Side-chain substitutions in an antibody Fv directed at a TusA family sulfurtransferase

The starting design is an antibody Fv modelled against a sulfurtransferase TusA family protein from Thiohalophilus sp. However plausible, the structures and binding effects described here are computed, not measured.

Target: MSDTNKVIDARDTFCPGPLMELITHMKQAEVGETLELLSTDEGSGNDVPEWVNKVGHELVSSEKIDGVWHIFIRKMK

Starting design: VH: EVQLQQSGPELVKPGASVKISCKASGYVSKSSIINWVKQSPEKSLEWIGEMMTFYEFSTYNQNFKAKATLTVDQSSSTAYMQLKSLTSEDSAVYYCARWGSYKRGGRKIPEIVWGTGTTVTVSS VL: DIQMTQSPASLSASVGATVTITCRTSENIIANFAWYQQRQGKSPQLLVYAADNLADGVPSRFSGSGSGTQYSLKINSLQSEDVARYYCQHLSIFYSTFGGGTQLEIK

Modelled complex:
């Protein structure tokens, strides 16, 4: 089982804040690690998955629950 | 306070290339998005593209894919834009702009800082 | 690409007036929306981010509003130092579009 539950709390930030926090934490993560991004920015639901796919990481899941995006990303390289 | 210092004005002949620099002074975040913008003599603004500096990943406006090349030197915190095959239509002021954030009262606030601008004049 | 229609292209108003600049988008947007002021000979400066949040140091007489396809910048109690060109911008990680700009003058 991978060590999967590092949570990046970017709630109450605006574009590009949530993605910048994700990028910062991805630099420190190990390949195979799964990170959870929390965002209240509406654009995160589109922009984060698009970035993940373009850079070549895995989008594990993306859900909006009670106004908060919960986006799980696995570092692939 | 972060400032973006751009290289000085360029007077060039048609068909030439120019490379514009955009250097951050002071401390900048390790993750930055540098945008490039053209301002025509008629004052219209056009987004040229962006560079995600950590991944050296660039995305271009379709209209500029054949014109512009974005690069970055991470060790010097300097972004570059090369414009090639210049024509009089490329005469403009070119800006870089950094997307970042800072904290205030426990919140992260977007910070968008524009560079000093670089005037490119393509002589006929 | 998203088209941005900014109006009016120019306006002239007296000191103390209230003016409104409008941007319409060609499709519904959910990403960040910004307003900039550019004084003659200077770089643009951020006024409003995320449609209705005032940037640090911007006078409270400026305000932004809007959602979906229509956004506005309002200037109350217009001052002579507000002479500038104003731009709206749709901001996304992967693309950005500017409105055509509005030249504001004092009469």
């Amino acid at each position: 089982m991978s060590d999967t539950n590092k949570v990046i709390d970017a709630r109450d930030t605006f574009c590009p804040g949530p993605l910048m926090e994700l990028i910062t934490h991805m630099k420190q993560a190990e390949v195979g690690e799964t990170l959870e991004l929390l965002s209240t920015d509406e654009g995160s639901g589109n922009d984060v998955p698009e970035w993940v796919n373009k850079v070549g990481h895995e989008l594990v899941s993306s859900e909006k629950i009670d106004g908060v995006w919960h986006i799980f990303i696995r570092k692939m390289k | 306070e972060v400032q973006l210092q751009q290289s000085g004005p360029e007077l060039v002949k048609p068909g030439a290339s120019v490379k514009i620099s955009c250097k951050a002074s002071g401390y900048v975040s390790k993750s930055s998005i540098i945008n490039w913008v053209k301002q025509s003599p008629e004052k219209s603004l056009e987004w040229i593209g962006e560079m995600m500096t950590f991944y050296e990943f660039s995305t271009y406006n379709q209209n500029f894919k054949a014109k512009a090349t974005l690069t970055v030197d991470q060790s010097s915190s300097t972004a570059y834009m090369q414009l090639k095959s210049l024509t009089s239509e490329d005469s403009a002021v070119y800006y870089c702009a950094r997307w970042g954030s800072y904290k205030r009262g426990g919140r992260k606030i977007p910070e968008i800082v524009w560079g000093t601008g670089t005037t490119v004049t393509v002589s006929s | 690409d998203i088209q941005m229609t900014q109006s009016p292209a120019s306006l002239s108003a007296s000191v103390g007036a209230t003016v409104t600049i409008t941007c319409r988008t060609s499709e519904n947007i959910i990403a960040n929306f910004a307003w900039y002021q550019q004084r003659q000979g200077k770089s643009p400066q951020l006024l409003v981010y995320a449609a209705d949040n005032l940037a640090d140091g911007v006078p409270s007489r400026f305000s932004g509003s809007g959602s979906g396809t229509q956004y506005s910048l309002k200037i109350n109690s217009l001052q002579s130092e507000d002479v500038a060109r104003y731009y709206c911008q749709h901001l996304s990680i992967f693309y950005s579009t500017f409105g055509g700009g509005t030249q504001l003058e004092i009469k």

Numbering is sequential along each chain. Binder residues carry H: (heavy) or L: (light), and target residues have no prefix. CDR-H1 and CDR-H2 lie against the target's helices, around Met20, Ile23 and Trp51. CDR-H3 and the light chain flank the loop bearing Phe14 and Pro16, while CDR-L3 also follows the helix from Asp47 to Lys54. Each trial modifies the template, the best design so far, and is judged against it.

1. H:S31L replaces a CDR-H1 serine that hydrogen-bonds to Thr24. Predicted binding is essentially unchanged, and the template keeps serine. Leucine rests against the same threonine, so nonpolar contact may offset the lost bond.

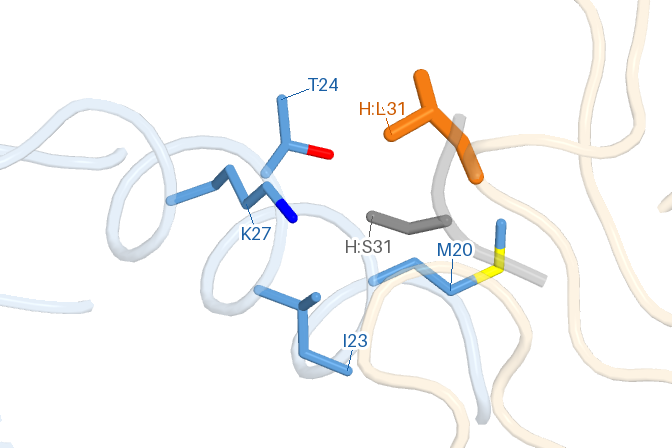
H:S31L beside Met20, Ile23, Thr24 and Lys27, with the old side chain gray, the new one orange and target residues blue. Each close-up shows one of several predicted models, with close polar atoms joined by dashes; the text counts only contacts that most of the models share.

2. H:F54I + H:K108P alters a CDR-H2 phenylalanine lying against Lys27 and a CDR-H3 lysine that touches Thr13 and forms a salt bridge with Glu21. The modelled interface improves, and both enter the template. Isoleucine reaches Ile23 as well as Lys27, while proline keeps Thr13 but forfeits the salt bridge. Added hydrophobic contact or a stiffer loop could be responsible; the two cannot be separated here.

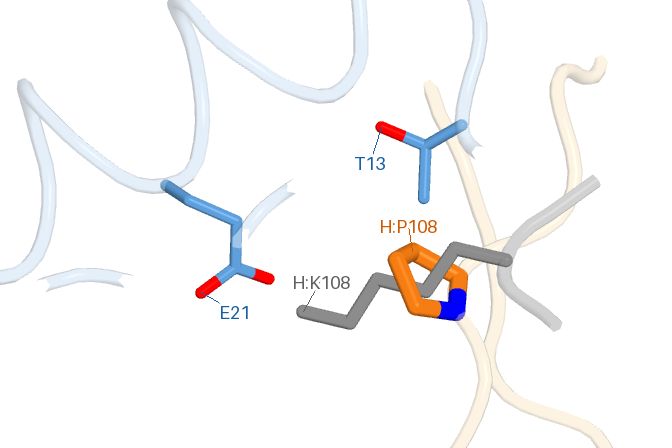
H:K108P with Thr13 and Glu21.

3. H:Y55F removes the hydroxyl from a CDR-H2 tyrosine that contacts Ile23, Trp51 and Val55 and hydrogen-bonds to His57. Predicted binding is weaker, so tyrosine stays. The variant cannot be placed reliably on the target, but the result suggests that this site favors a polar group.

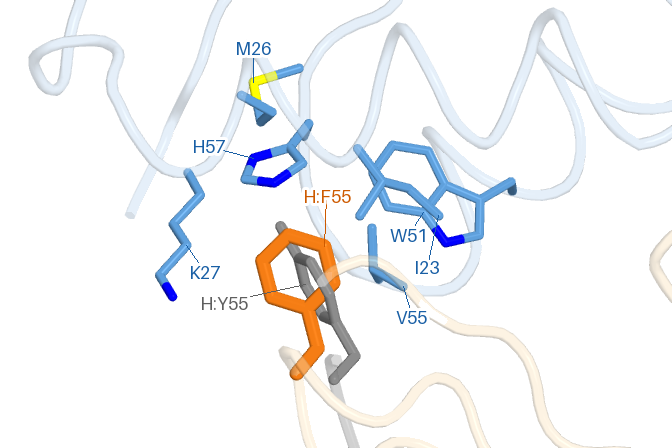
H:Y55F among Ile23, Trp51, Val55 and His57.

4. L:Y49S + L:F94G removes two aromatic rings, one in the framework against Phe14 and one in CDR-L3 against Glu50, Trp51 and Lys54. The modelled interface deteriorates sharply, and the pair is discarded. No dependable binding geometry emerges. Lost aromatic packing is a likely cause, although either ring could account for it.

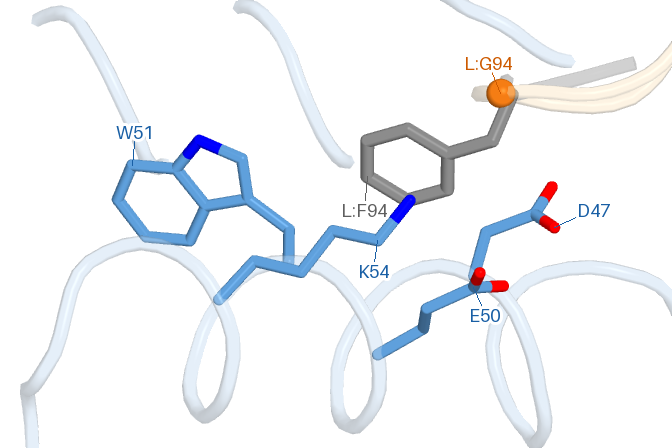
L:F94G with Asp47, Glu50, Trp51 and Lys54.

5. H:P110Q exchanges a CDR-H3 proline that sits against Phe14. Predicted binding is stronger, and glutamine joins the template. It only grazes Phe14, but H:Ser101 and H:Lys103 gain hydrogen bonds to the backbones of Phe14 and Arg11, respectively, and H:Pro108 reaches Asp12. Releasing the proline's constraint probably lets CDR-H3 settle along the target loop.

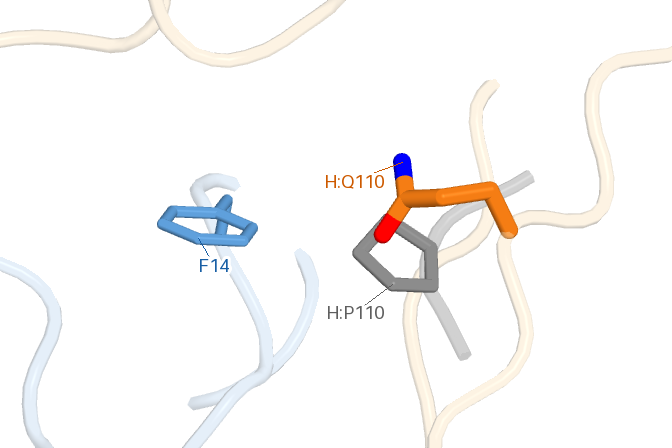
H:P110Q beside Phe14, with the old binder superimposed on the new pose.

6. H:S31V + H:M52V + L:I93T changes the serine now touching Met20, a CDR-H2 methionine against Trp51, and a CDR-L3 isoleucine against Pro16, Leu19 and Asp47. The modelled interface deteriorates, and none is kept. H:Val31 meets Met20, Ile23 and Thr24, but H:Val52 leaves Trp51 and merely brushes Ile23. L:Thr93 loses Asp47, which L:Phe94 picks up. Reduced hydrophobic bulk at H:52 and L:93 may outweigh the new contacts.

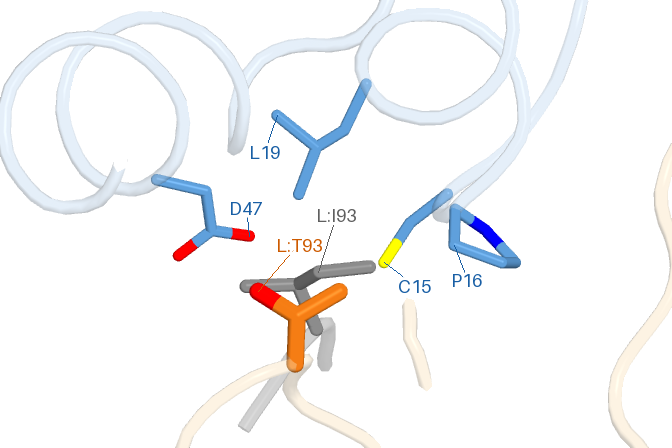
L:I93T with Cys15, Pro16, Leu19 and Asp47.

7. H:S101F replaces the CDR-H3 serine bonded to the Phe14 backbone. Predicted binding weakens, leaving the template as it is. The ring meets Thr13 and Gly17, and H:Ser31 regains its bond to Thr24, but the backbone bonds to Phe14 and Arg11 disappear, as does the contact of H:Pro108 with Asp12. Bulk here appears to displace the loop.

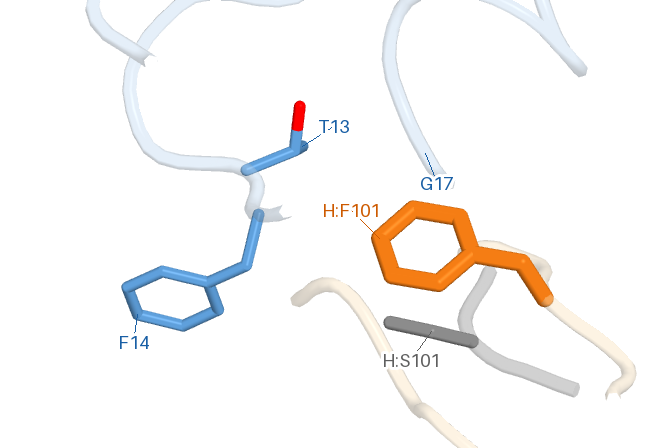
H:S101F near Thr13, Phe14 and Gly17, with the old binder superimposed on the new pose.

8. H:S32H enlarges a CDR-H1 residue in marginal contact with Met20. The modelled interface is about as good as before, and serine remains. Histidine is equally peripheral, which may explain the indifference, although H:Ser101 gains contact with Phe14 and H:Lys103 with Asp9.

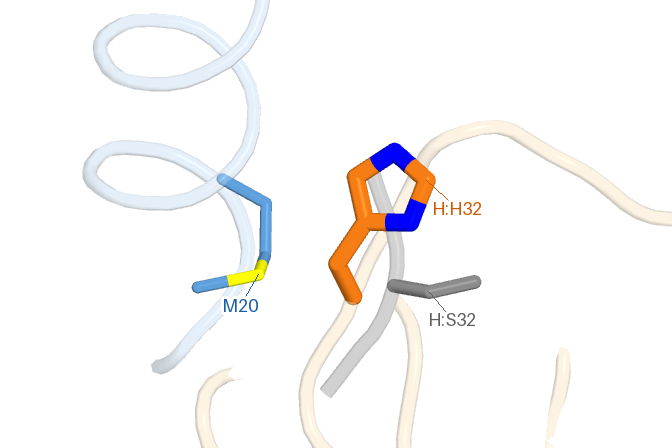
H:S32H beside Met20.

9. H:S31I + L:I93R replaces the serine against Met20 and the isoleucine against Pro16, Leu19 and Asp47. Predicted binding is weaker, and both are dropped. H:Ile31 finds no lasting partner and L:Arg93 loses Pro16, though H:Met52 gains Ile23 and L:Phe94 gains Asp47. Arginine still touches Leu19 and Asp47 but forms no salt bridge, so its charge may be poorly accommodated in this partly hydrophobic site.

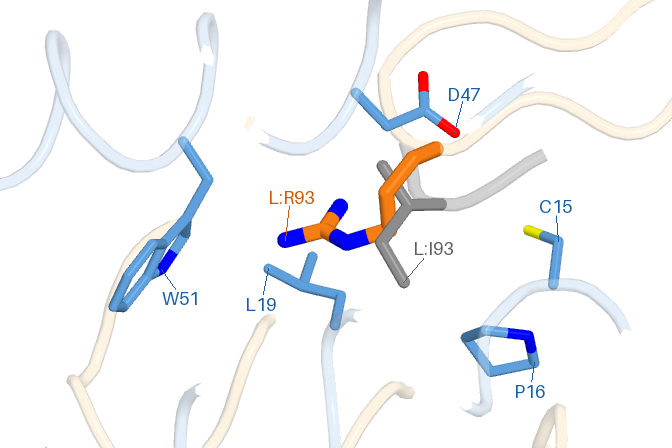
L:I93R among Pro16, Leu19, Asp47 and Trp51.

10. H:Y55D puts a short acidic side chain in place of the tyrosine, which now rests on Ile23 and Trp51. The modelled interface improves, and aspartate is carried forward. Only the Ile23 contact remains, so contacts do not explain the gain. Together with trial 3, the result suggests that polarity matters more here than a ring.

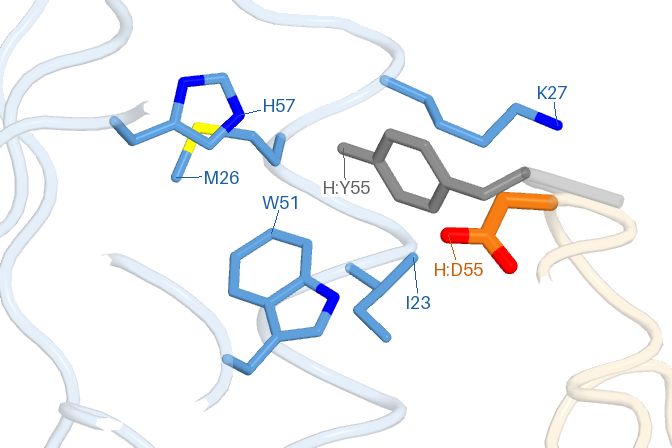
H:Y55D among Ile23, Lys27, Trp51 and His57.

11. H:K103F + L:Y49M alters the CDR-H3 lysine that bonds to the Arg11 backbone and touches Asp12 and Thr13, along with the tyrosine against Phe14. The modelled interface deteriorates, and the template stands. H:Phe103 retains only Thr13, and L:Met49 makes no persistent contact. H:Ser101 also loses its bond to Phe14, H:Pro108 leaves Asp12 and L:Asn32 leaves Cys15. Either substitution could be loosening the hold on this loop.

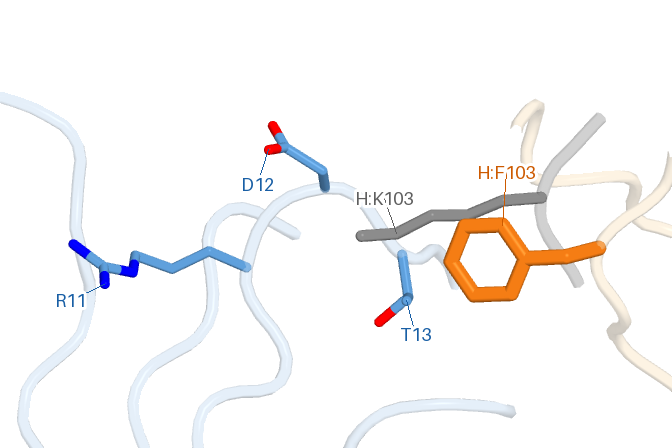
H:K103F with Arg11, Asp12 and Thr13.

12. H:K103R + L:I93A changes the same lysine and shortens the isoleucine, now against Cys15, Pro16, Leu19 and Asp47. Predicted binding is weaker, so neither is retained. Arginine preserves the Arg11 bond but leaves Asp12 and Thr13, while alanine reaches only Asp47. H:Ile54 trades its Thr24 contact and backbone bond to Lys27 for packing against that lysine, and L:Phe94 shifts from Lys54 to Asp47. Lost packing at either substituted site is a plausible cause.

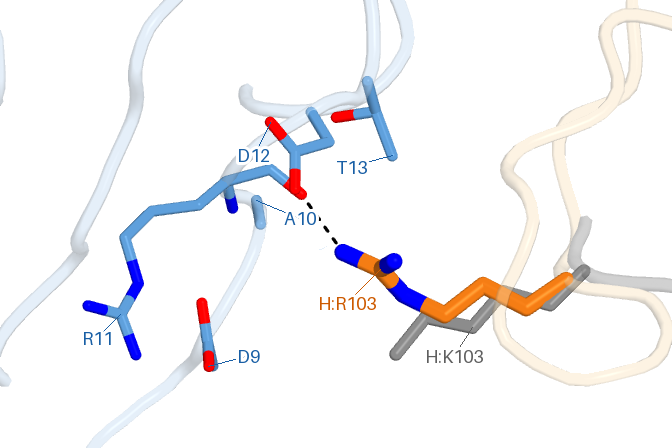
H:K103R near Arg11, Asp12 and Thr13, with the old binder superimposed on the new pose.

13. H:M52I + H:S101G replaces the methionine, now against Met20, and the serine bonded to the backbones of Phe14 and Gly17. Predicted binding is stronger, and the template takes both. Isoleucine keeps Met20, while glycine skims Phe14, Pro16 and Gly17. H:Asp55 gains a hydrogen bond to Trp51 and H:Ile54 adds packing against Lys27, though L:Asn32 loses Cys15. Better seating of CDR-H2 or less crowding at CDR-H3 may compensate for the serine's lost bonds.

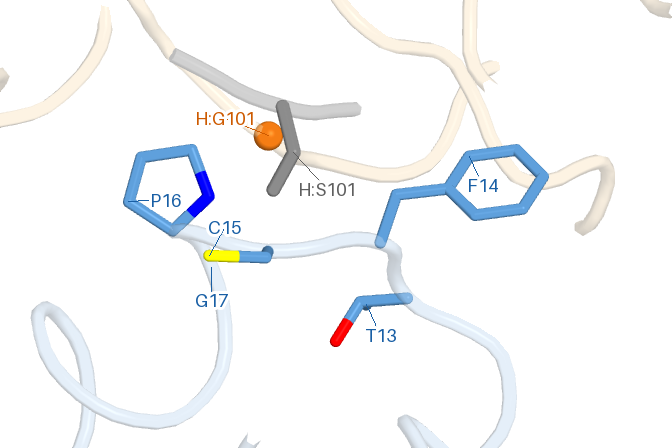
H:S101G beside the segment from Thr13 to Gly17.

14. H:G101K adds a long, charged side chain where glycine lightly meets Phe14, Pro16 and Gly17. The modelled interface deteriorates, and glycine stays. Lysine finds no stable partner. H:Tyr102 gains Thr13, Gly17 and a hydrogen bond to Glu21, but H:Lys103 loses Asp12 and H:Gln110 loses Phe14. As with phenylalanine, a large residue seems to force a rearrangement.

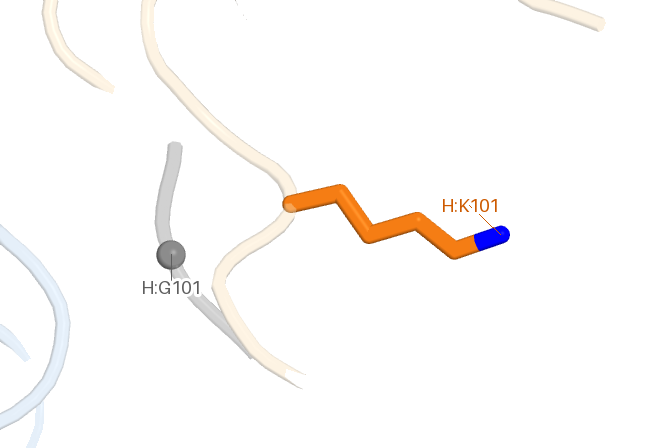
H:G101K with the old binder superimposed on the new pose and no target residue near enough to draw.

15. H:F57L + H:G100A + H:I109V changes a CDR-H2 phenylalanine against Lys54 and Val55, and two CDR-H3 residues that graze Pro16 and Phe14, respectively. The modelled interface improves, and all three are kept. Leucine only brushes Trp51, and the other two remain marginal. The contacts offer no clear explanation, and no single substitution can be credited.

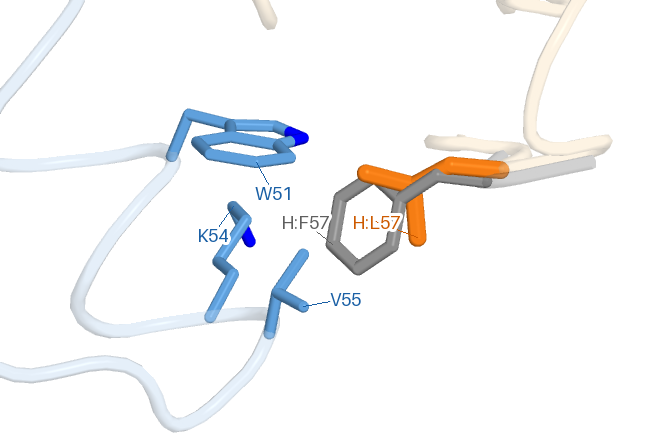
H:F57L with Trp51, Lys54 and Val55.

The design from trial 15 is the best overall, with far stronger predicted binding than the start. It carries H:M52I + H:F54I + H:Y55D + H:F57L + H:G100A + H:S101G + H:K108P + H:I109V + H:P110Q and an unchanged light chain, and its interface is modelled with confidence.

Final design: VH: EVQLQQSGPELVKPGASVKISCKASGYVSKSSIINWVKQSPEKSLEWIGEMITIDELSTYNQNFKAKATLTVDQSSSTAYMQLKSLTSEDSAVYYCARWAGYKRGGRPVQEIVWGTGTTVTVSS VL: DIQMTQSPASLSASVGATVTITCRTSENIIANFAWYQQRQGKSPQLLVYAADNLADGVPSRFSGSGSGTQYSLKINSLQSEDVARYYCQHLSIFYSTFGGGTQLEIK

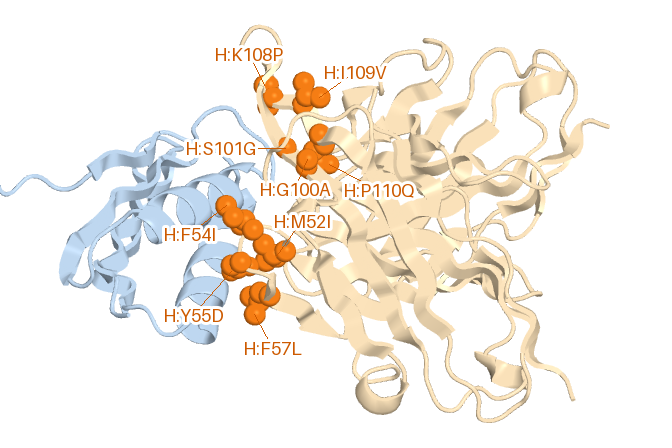
The final complex, with the target pale blue, the binder pale orange and the substituted side chains as orange spheres.

The predictions favor a binder that closely follows the target loop, with H:Lys103 and H:Pro108 along Asp12 and Thr13, aromatic H:Trp99 against Cys15 and Pro16, and polar H:Gln110 bonded to the Cys15 backbone. L:Tyr49, L:Ala50 and L:Asn53 help surround Phe14. On the helices, they favor aliphatic residues at H:33, H:52 and H:54 over the face bearing Met20 and Ile23, and a polar residue at H:55 near Trp51. Hydrophobic L:Ile93 links Pro16 to Leu19, and aromatic L:Phe94 covers Glu50, Trp51 and Lys54.

The clearest things to avoid are large side chains at H:101, phenylalanine at H:55 and proline at H:110. Replacing H:Lys103, L:Tyr49, L:Ile93 or L:Phe94 also accompanies weaker predicted binding, although that evidence comes entirely from combined substitutions.